Engineer: The target is a PqqD family protein from Enterococcus: MRLNGELAYEKLGNDLYLSLNDEIYLLDNEVSIYIFELLKTNVALSHVKEKVLIRFADSGDYSNEEKEKYITEFISDLINNQILLQDQVNQ

The starting nanobody, numbered sequentially, is: QVQLVQSGGGLVQAGGSLRLSCAASVRSFSPYTMGWYRQAPGKQRELVADIGVFGITDYADSGKGRFTISRDNAKNTVYLQMNRLKPEDTAVYYCHAKPNIRRGNPAWGQGTQVTVSS

Predicted complex (target, then binder):
């Protein structure tokens, strides 16, 4: 998985602004911004899940299963908005 | 779309407690960051507390240690427990909800008055 090459982004304060296809998007929480930082490289979903679960192990009171569900849903939202492109490696 | 319905405000003596509720109506069960802002007359609307991704909470200093935010996902409802209330907590309290990828304005509740008398 990798970010769309046409995506522009800029961090302003604690918010991350994304621009793609004349649309502006906002990421304004530390988990979604951390996921975005991981996605700046070509990564698999399993790698993203592993890193997020480690980074936020002591955060909140959700189970790892609940956290993984959020990560999957967030990634799907990025793909649906064409912000994230799926990588077809040895499918 | 998300619609938010608030309840639980009112008049209370200093040192007392109130519990605010905000019920969300959603078409999908995508997680939202939900929280509370307040606005006193002549002041800017300010964050009180948020509960977001993974149940991670964020509290403004003014209510830290006295206010507790929680969420019941089964009821799509957030709660703000306010203890040891002070007259300076008097304000209109607004619930809000936002998606993790936001393209427009967050959803806001109708507001509820909290009045703390000395």
């Amino acid at each position: 998985m990798r970010l769309n090459g046409e995506l522009a982004y800029e961090k302003l304060g604690n918010d991350l602004y994304l621009s793609l296809n004349d649309e502006i998007y906002l990421l304004d929480n530390e988990v979604s911004i951390y996921i975005f930082e991981l996605l700046k490289t070509n990564v698999a979903l399993s790698h993203v899940k592993e890193k997020v679960l480690i980074r936020f192990a002591d955060s909140g009171d959700y189970s790892n299963e609940e956290k993984e569900k959020y990560i999957t849903e967030f990634i799907s939202d990025l793909i649906n908005n064409q912000i994230l492109l799926q990588d077809q490696v040895n499918q | 779309q998300v619609q938010l319905v608030q309840s639980g405000g009112g008049l209370v003596q200093a040192g007392g407690s109130l519990r605010l509720s905000c019920a969300a109506s959603v078409r999908s069960f995508s997680p939202y960051t939900m929280g509370w802002y307040r606005q006193a007359p002549g002041k800017q609307r300010e964050l009180v507390a948020d509960i977001g991704v993974f149940g991670i909470t964020d509290y403004a200093d003014s209510g830290k240690g006295r206010f507790t935010i929680s969420r019941d996902n089964a009821k799509n409802t957030v709660y703000l427990q306010m203890n040891r209330l002070k007259p300076e907590d008097t304000a209109v309290y607004y619930c809000h909800a936002k998606p993790n990828i936001r393209r427009g304005n967050p959803a806001w509740g109708q507001g509820t008055q909290v009045t703390v008398s000395s």

Analyst: All structures and effects on binding discussed here are computed, not measured.

Engineer: What does F54A+K98R do to the binder?

Analyst: The calculation strongly disfavors it. Binder F54 in CDR2 normally nestles among target V31, V52, F56, K67 and Y70, while K98 in CDR3 forms a salt bridge with target D28. The variant has no reliable pose. Removing the ring from a largely hydrophobic patch is the likelier cause, though neither replacement is isolated.

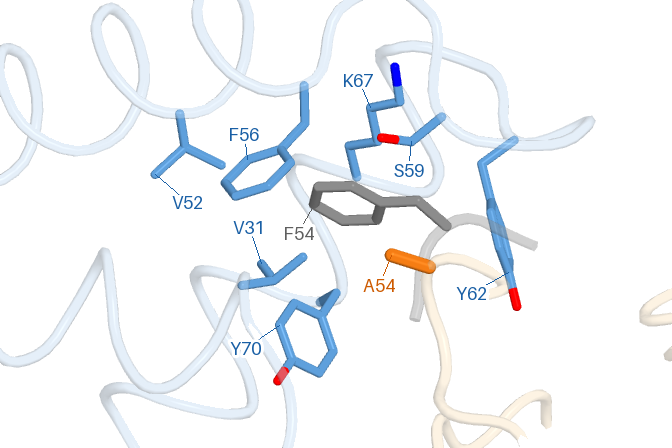
F54A near target V31, F56 and Y70, with the old side chain gray, the new one orange and target residues blue. Dashes in these pictures mark polar contacts in a single prediction; the text follows the consensus of the predictions, so the two can differ.

Engineer: And G55A+R102S?

Analyst: It is also heavily disfavored, with no dependable placement. Binder G55 in CDR2 only grazes the target, but R102 in CDR3 rests on target L26 and shares a backbone hydrogen bond with it. Serine could keep that bond, so lost side-chain packing may be responsible, though the cause is unclear.

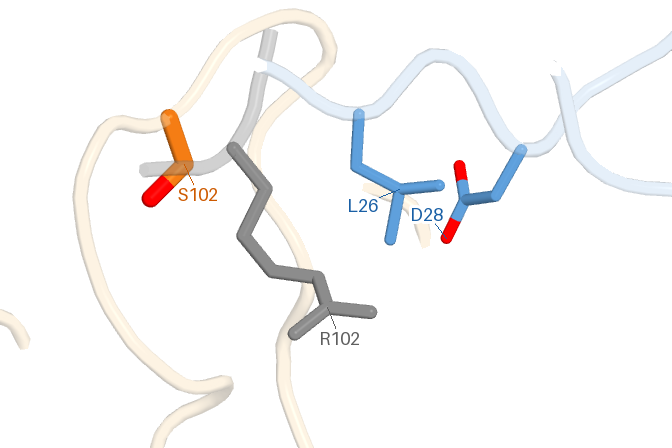
R102S beside target L26 and D28.

Engineer: How about S30R+F54N+G55Q?

Analyst: The calculation disfavors it by a wide margin and finds no convincing pose. Binder S30 in CDR1 and G55 make little contact to begin with, so suspicion falls on trading the F54 ring for a small polar amide.

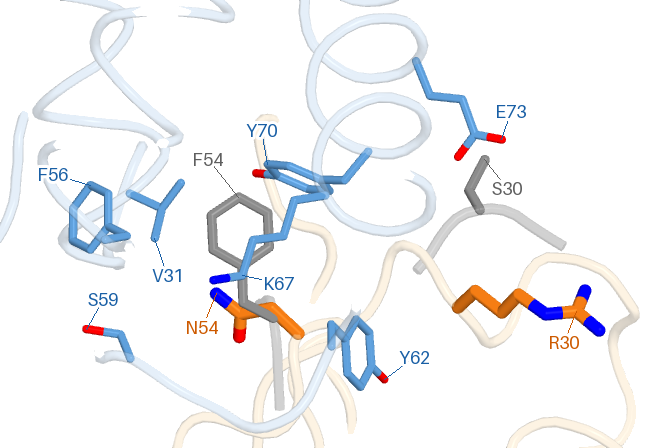
F54N and S30R overlaid on the earlier design's pose, near target F56, Y70 and E73.

Engineer: What happens with P31L+N100S?

Analyst: It is favored and becomes the current lead. In CDR1, proline touches only target Y70, whereas leucine also reaches E73 and F74. In CDR3, serine keeps the hydrogen bond to target Y70 but drops the one to N29. Binder S30 gains a hydrogen bond to target E73. Broader coverage of this helix may help, though neither replacement can be credited alone.

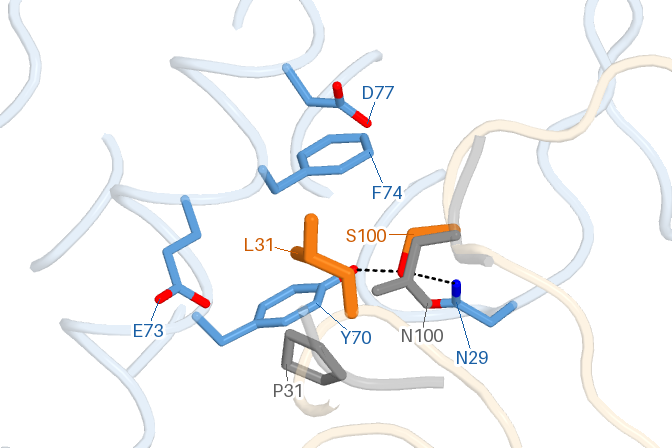
N100S and P31L with target N29, Y70, E73 and F74.

Engineer: What if G55F+I56T is added?

Analyst: The calculation is indifferent, so the current lead stands. Phenylalanine adds packing against target Y62 and E66, and threonine meets target S59 as isoleucine does. Position 55 can evidently accommodate bulk, but the pair brings no net predicted gain.

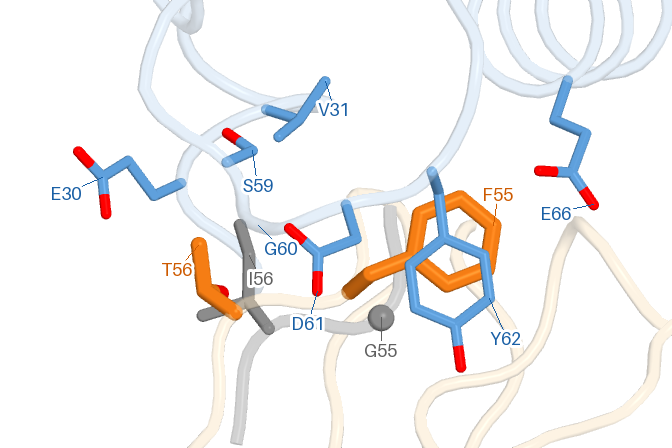
G55F and I56T near target S59, Y62 and E66.

Engineer: And F54Q+G55L?

Analyst: That variant is strongly disfavored and cannot be placed reliably. Since binder position 55 has accepted a larger residue, glutamine at 54 is the likelier problem, being a poor match for target V31, V52 and F56.

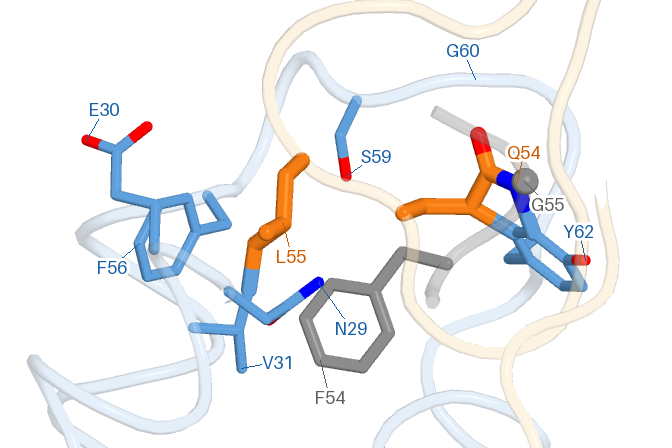
F54Q and G55L near target V31, F56 and Y62.

Engineer: How does L31Q+R103A fare?

Analyst: It is neither favored nor disfavored, and is not kept. Glutamine stays against target Y70 and hydrogen-bonds to E73, while binder S30 loses its bond there. Alanine in CDR3 gives up a salt bridge to target E23 and packing on Y25. Those contacts may be dispensable, or the replacements may offset each other.

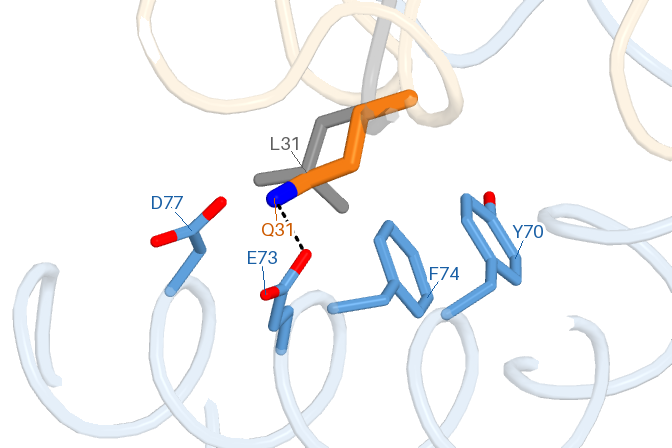
L31Q beside target Y70, E73 and F74.

Engineer: What about T33S+I101L?

Analyst: The calculation favors it, making it the current lead. Leucine in CDR3 retains target Y25, L27, D77 and L78, leaves F74, and reaches N81 and I83. Its different branching may fit this mostly hydrophobic surface better. Binder S33 in CDR1 only brushes target N29, but could contribute too.

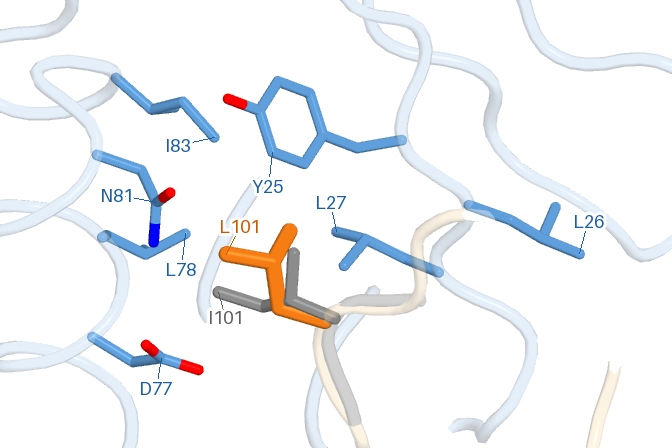
I101L among target Y25, L27, L78, N81 and I83.

Engineer: And S30A+L101D?

Analyst: This pair is sharply disfavored. Aspartate trades leucine's broad packing for contact with target F74 and puts a negative charge near target D77, probably causing repulsion. Alanine cannot keep the hydrogen bond to target E73. Binder S100, which bonds to both target N29 and Y70 in the current lead, loses those bonds.

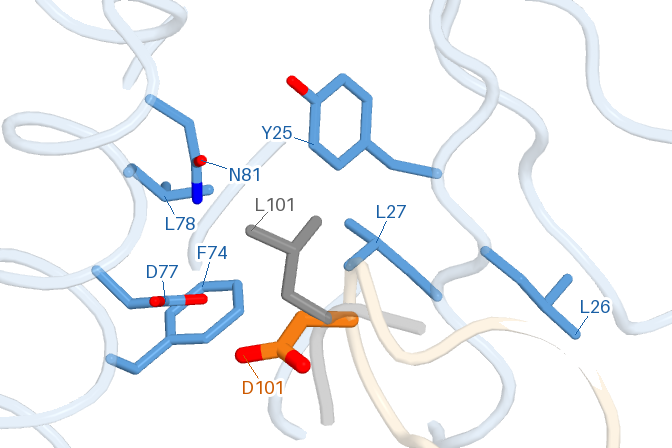
L101D near target L27, F74 and D77.

Engineer: What comes of F54N+L101V?

Analyst: It is strongly disfavored, and no trustworthy pose emerges. Both hydrophobic anchors change together: asparagine removes the ring, and valine may be too short to span target L27, L78 and I83.

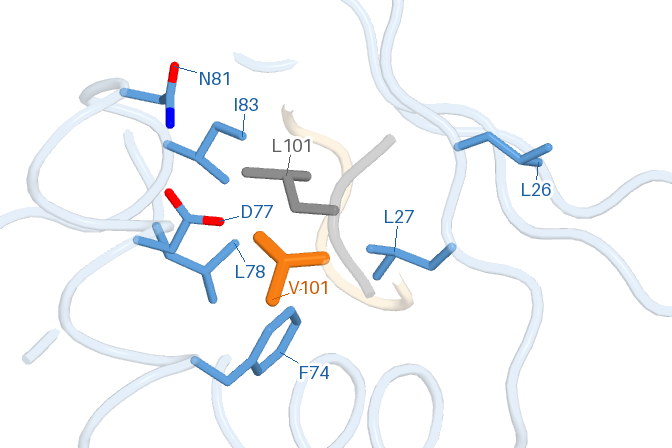
L101V overlaid on the earlier design's pose, near target L27, L78 and I83.

Engineer: How does S30K+V53L compare?

Analyst: The calculation disfavors it. Lysine replaces serine's hydrogen bond to target E73 with a salt bridge and lies along target K69 and Y70. Leucine in CDR2 adds target N29 to valine's contacts with V31 and Y70, while binder S100 loses its bond to N29. The larger side chain may crowd that spot.

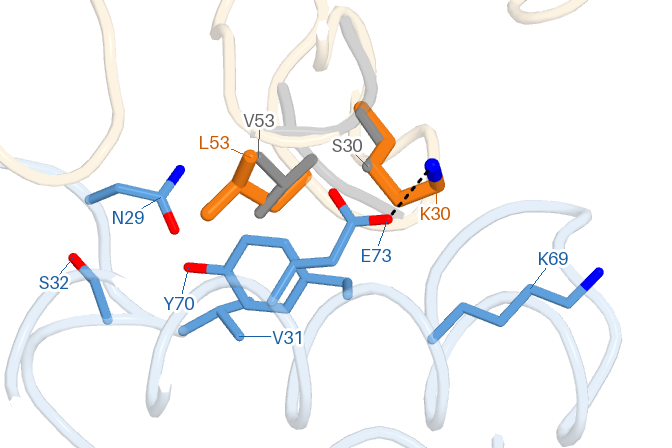
V53L and S30K near target N29, V31, Y70 and E73.

Engineer: And F54S+L101I?

Analyst: The calculation heavily disfavors the variant and leaves its position uncertain. Isoleucine at 101 supports a pose in earlier designs, which points to serine leaving the patch around target V31 and F56 unfilled.

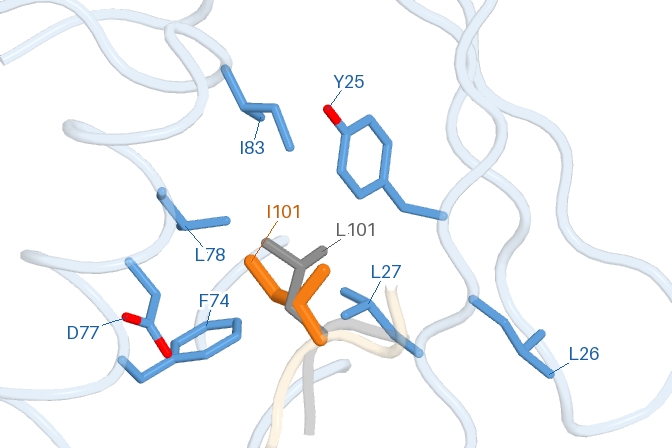
L101I near target Y25, L27, L78 and I83.

Engineer: What does S33T+V53T+S100L do?

Analyst: It is disfavored by a large margin. Leucine at 100 contacts target S32, Y70 and F74 but cannot make serine's hydrogen bonds to N29 and Y70. Binder T53 bonds to both instead, apparently without compensating, and T33 has no lasting contact. Binder R102 also loses a salt bridge to target D28. Bulk at 100 may unsettle CDR3.

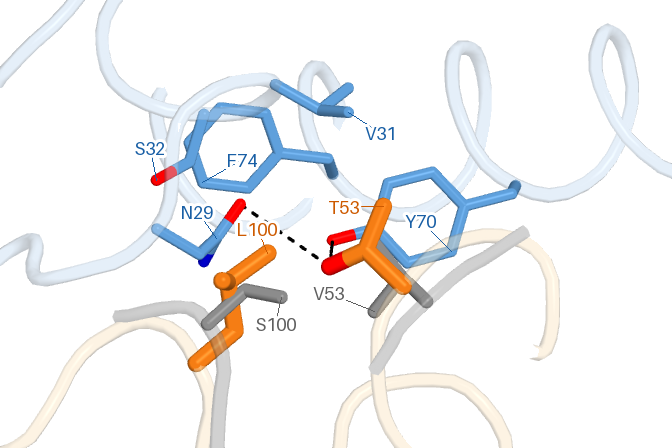
S100L and V53T among target N29, S32, Y70 and F74.

Engineer: And S28N+S30R?

Analyst: This variant is favored and takes over as the current lead. Arginine turns the hydrogen bond with target E73 into a salt bridge and lies against target Y70 and K69, despite the latter's like charge. Binder position 28 only skims E73 before and after, so arginine is the likelier contributor, though that is not isolated.

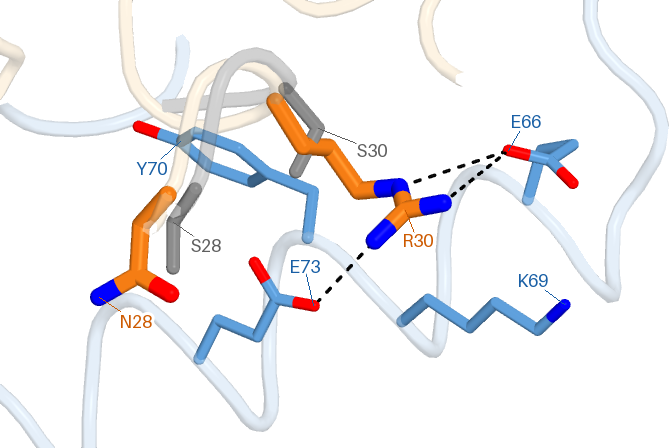
S30R and S28N near target K69, Y70 and E73.

Engineer: How about R30K+S100T?

Analyst: The calculation sharply disfavors it. Lysine loses arginine's packing and its bridge to target E73, yet stays near the positive target K69. Threonine still touches target Y70 and F74 but makes neither of serine's hydrogen bonds, perhaps because its extra methyl misplaces the hydroxyl. Either loss could matter.

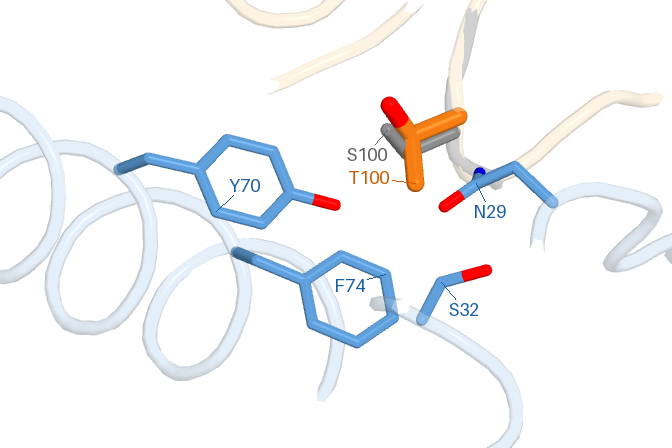
S100T beside target N29, Y70 and F74.

Engineer: What happens with G52N+V53P+K98R?

Analyst: It is favored, and all three replacements enter the current lead. In CDR2, asparagine lightly touches target N29, E30 and V31, where glycine has no steady contact. Proline exchanges target V31 for N29 and keeps Y70. Arginine preserves the salt bridge to target D28. Binder I56 gains target E30 and F56, and binder R103 bridges to target E23. Proline may hold CDR2 in a useful shape, but the contributions cannot be separated.

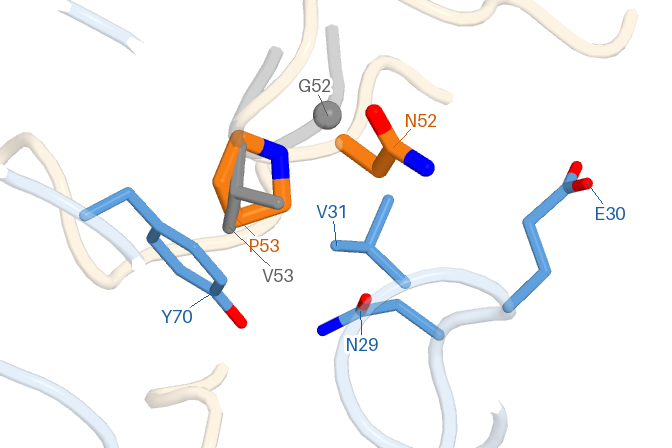
V53P and G52N near target N29, E30, V31 and Y70.

Engineer: And F54Y+S100A?

Analyst: That pair is strongly disfavored. Tyrosine keeps most of phenylalanine's neighbors, swapping target Y70 for I71, but brings a hydroxyl into a largely nonpolar patch. Alanine retains serine's packing while losing the hydrogen bonds to target N29 and Y70. The added hydroxyl, the missing one or both could be responsible.

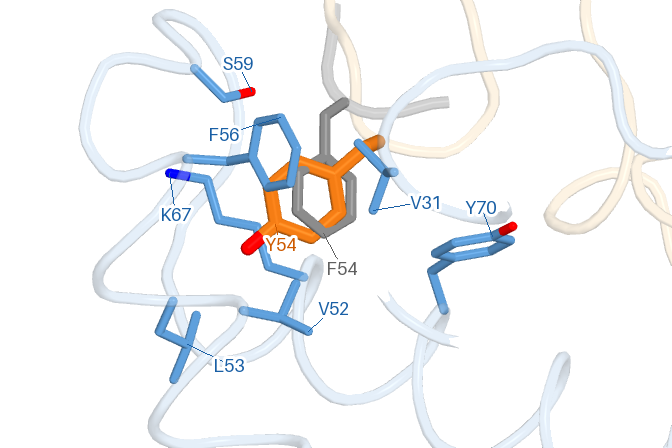
F54Y among target V31, V52, F56, K67 and Y70.

Engineer: How does S33Q+S100T fare?

Analyst: The calculation heavily disfavors it. Glutamine, like serine, only grazes target N29. Threonine keeps the bond to target Y70 but loses the N29 bond and F74 contact. Both variants with binder T100 do poorly, suggesting little room for branching near the backbone.

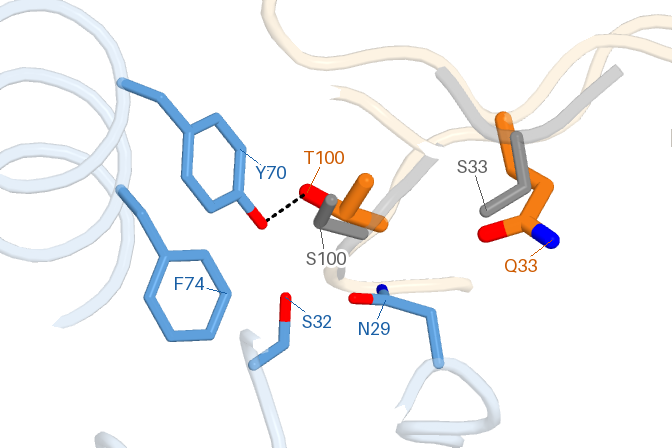
S100T and S33Q near target N29, S32, Y70 and F74.

Engineer: What about R30M+L31V?

Analyst: The calculation shows no real preference, so the current lead stays. Methionine keeps target K69 and Y70, shedding both the E73 salt bridge and the like-charge pairing with K69. Valine reaches only Y70. Binder N28 now hydrogen-bonds to target E73, which may offset the losses.

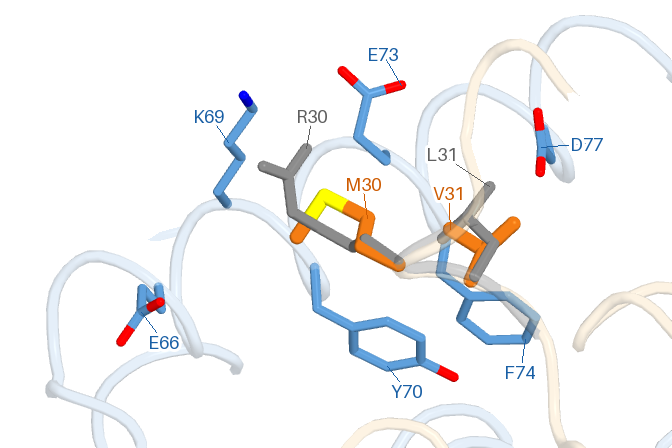
R30M and L31V near target K69, Y70, E73 and F74.

Engineer: Which design comes out best overall?

Analyst: The one carrying S28N+S30R+P31L+T33S+G52N+V53P+K98R+N100S+I101L. It is strongly favored over the start, and its interface is confidently predicted. Its sequence is: QVQLVQSGGGLVQAGGSLRLSCAASVRNFRLYSMGWYRQAPGKQRELVADINPFGITDYADSGKGRFTISRDNAKNTVYLQMNRLKPEDTAVYYCHARPSLRRGNPAWGQGTQVTVSS

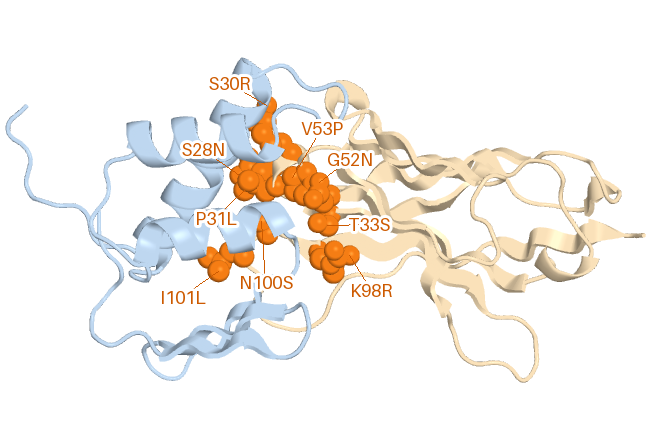
The whole final complex, with the target pale blue, the binder pale orange and side chains that differ from the start as orange spheres.

Engineer: What does this target want from a binder?

Analyst: The predictions favor two hydrophobic anchors: binder F54 against target V31, V52, F56 and Y70, and binder L101 against target Y25, L27, L78 and I83. They also favor a small polar serine at 100, hydrogen-bonded to target N29 and Y70. Binder R102 pairs with the backbone of target L26, and it joins binder R98 in countering the charge of target D28.

Binder R30 and L31 cover the helix around target Y70 and E73, and P53 meets target N29 and Y70. Binder positions 30, 31, 55, 56 and 103 appear to tolerate some change. With the caveat that every variant combines replacements, the predictions argue against small or polar residues at 54, a negative charge at 101, and leucine, threonine or alanine at 100.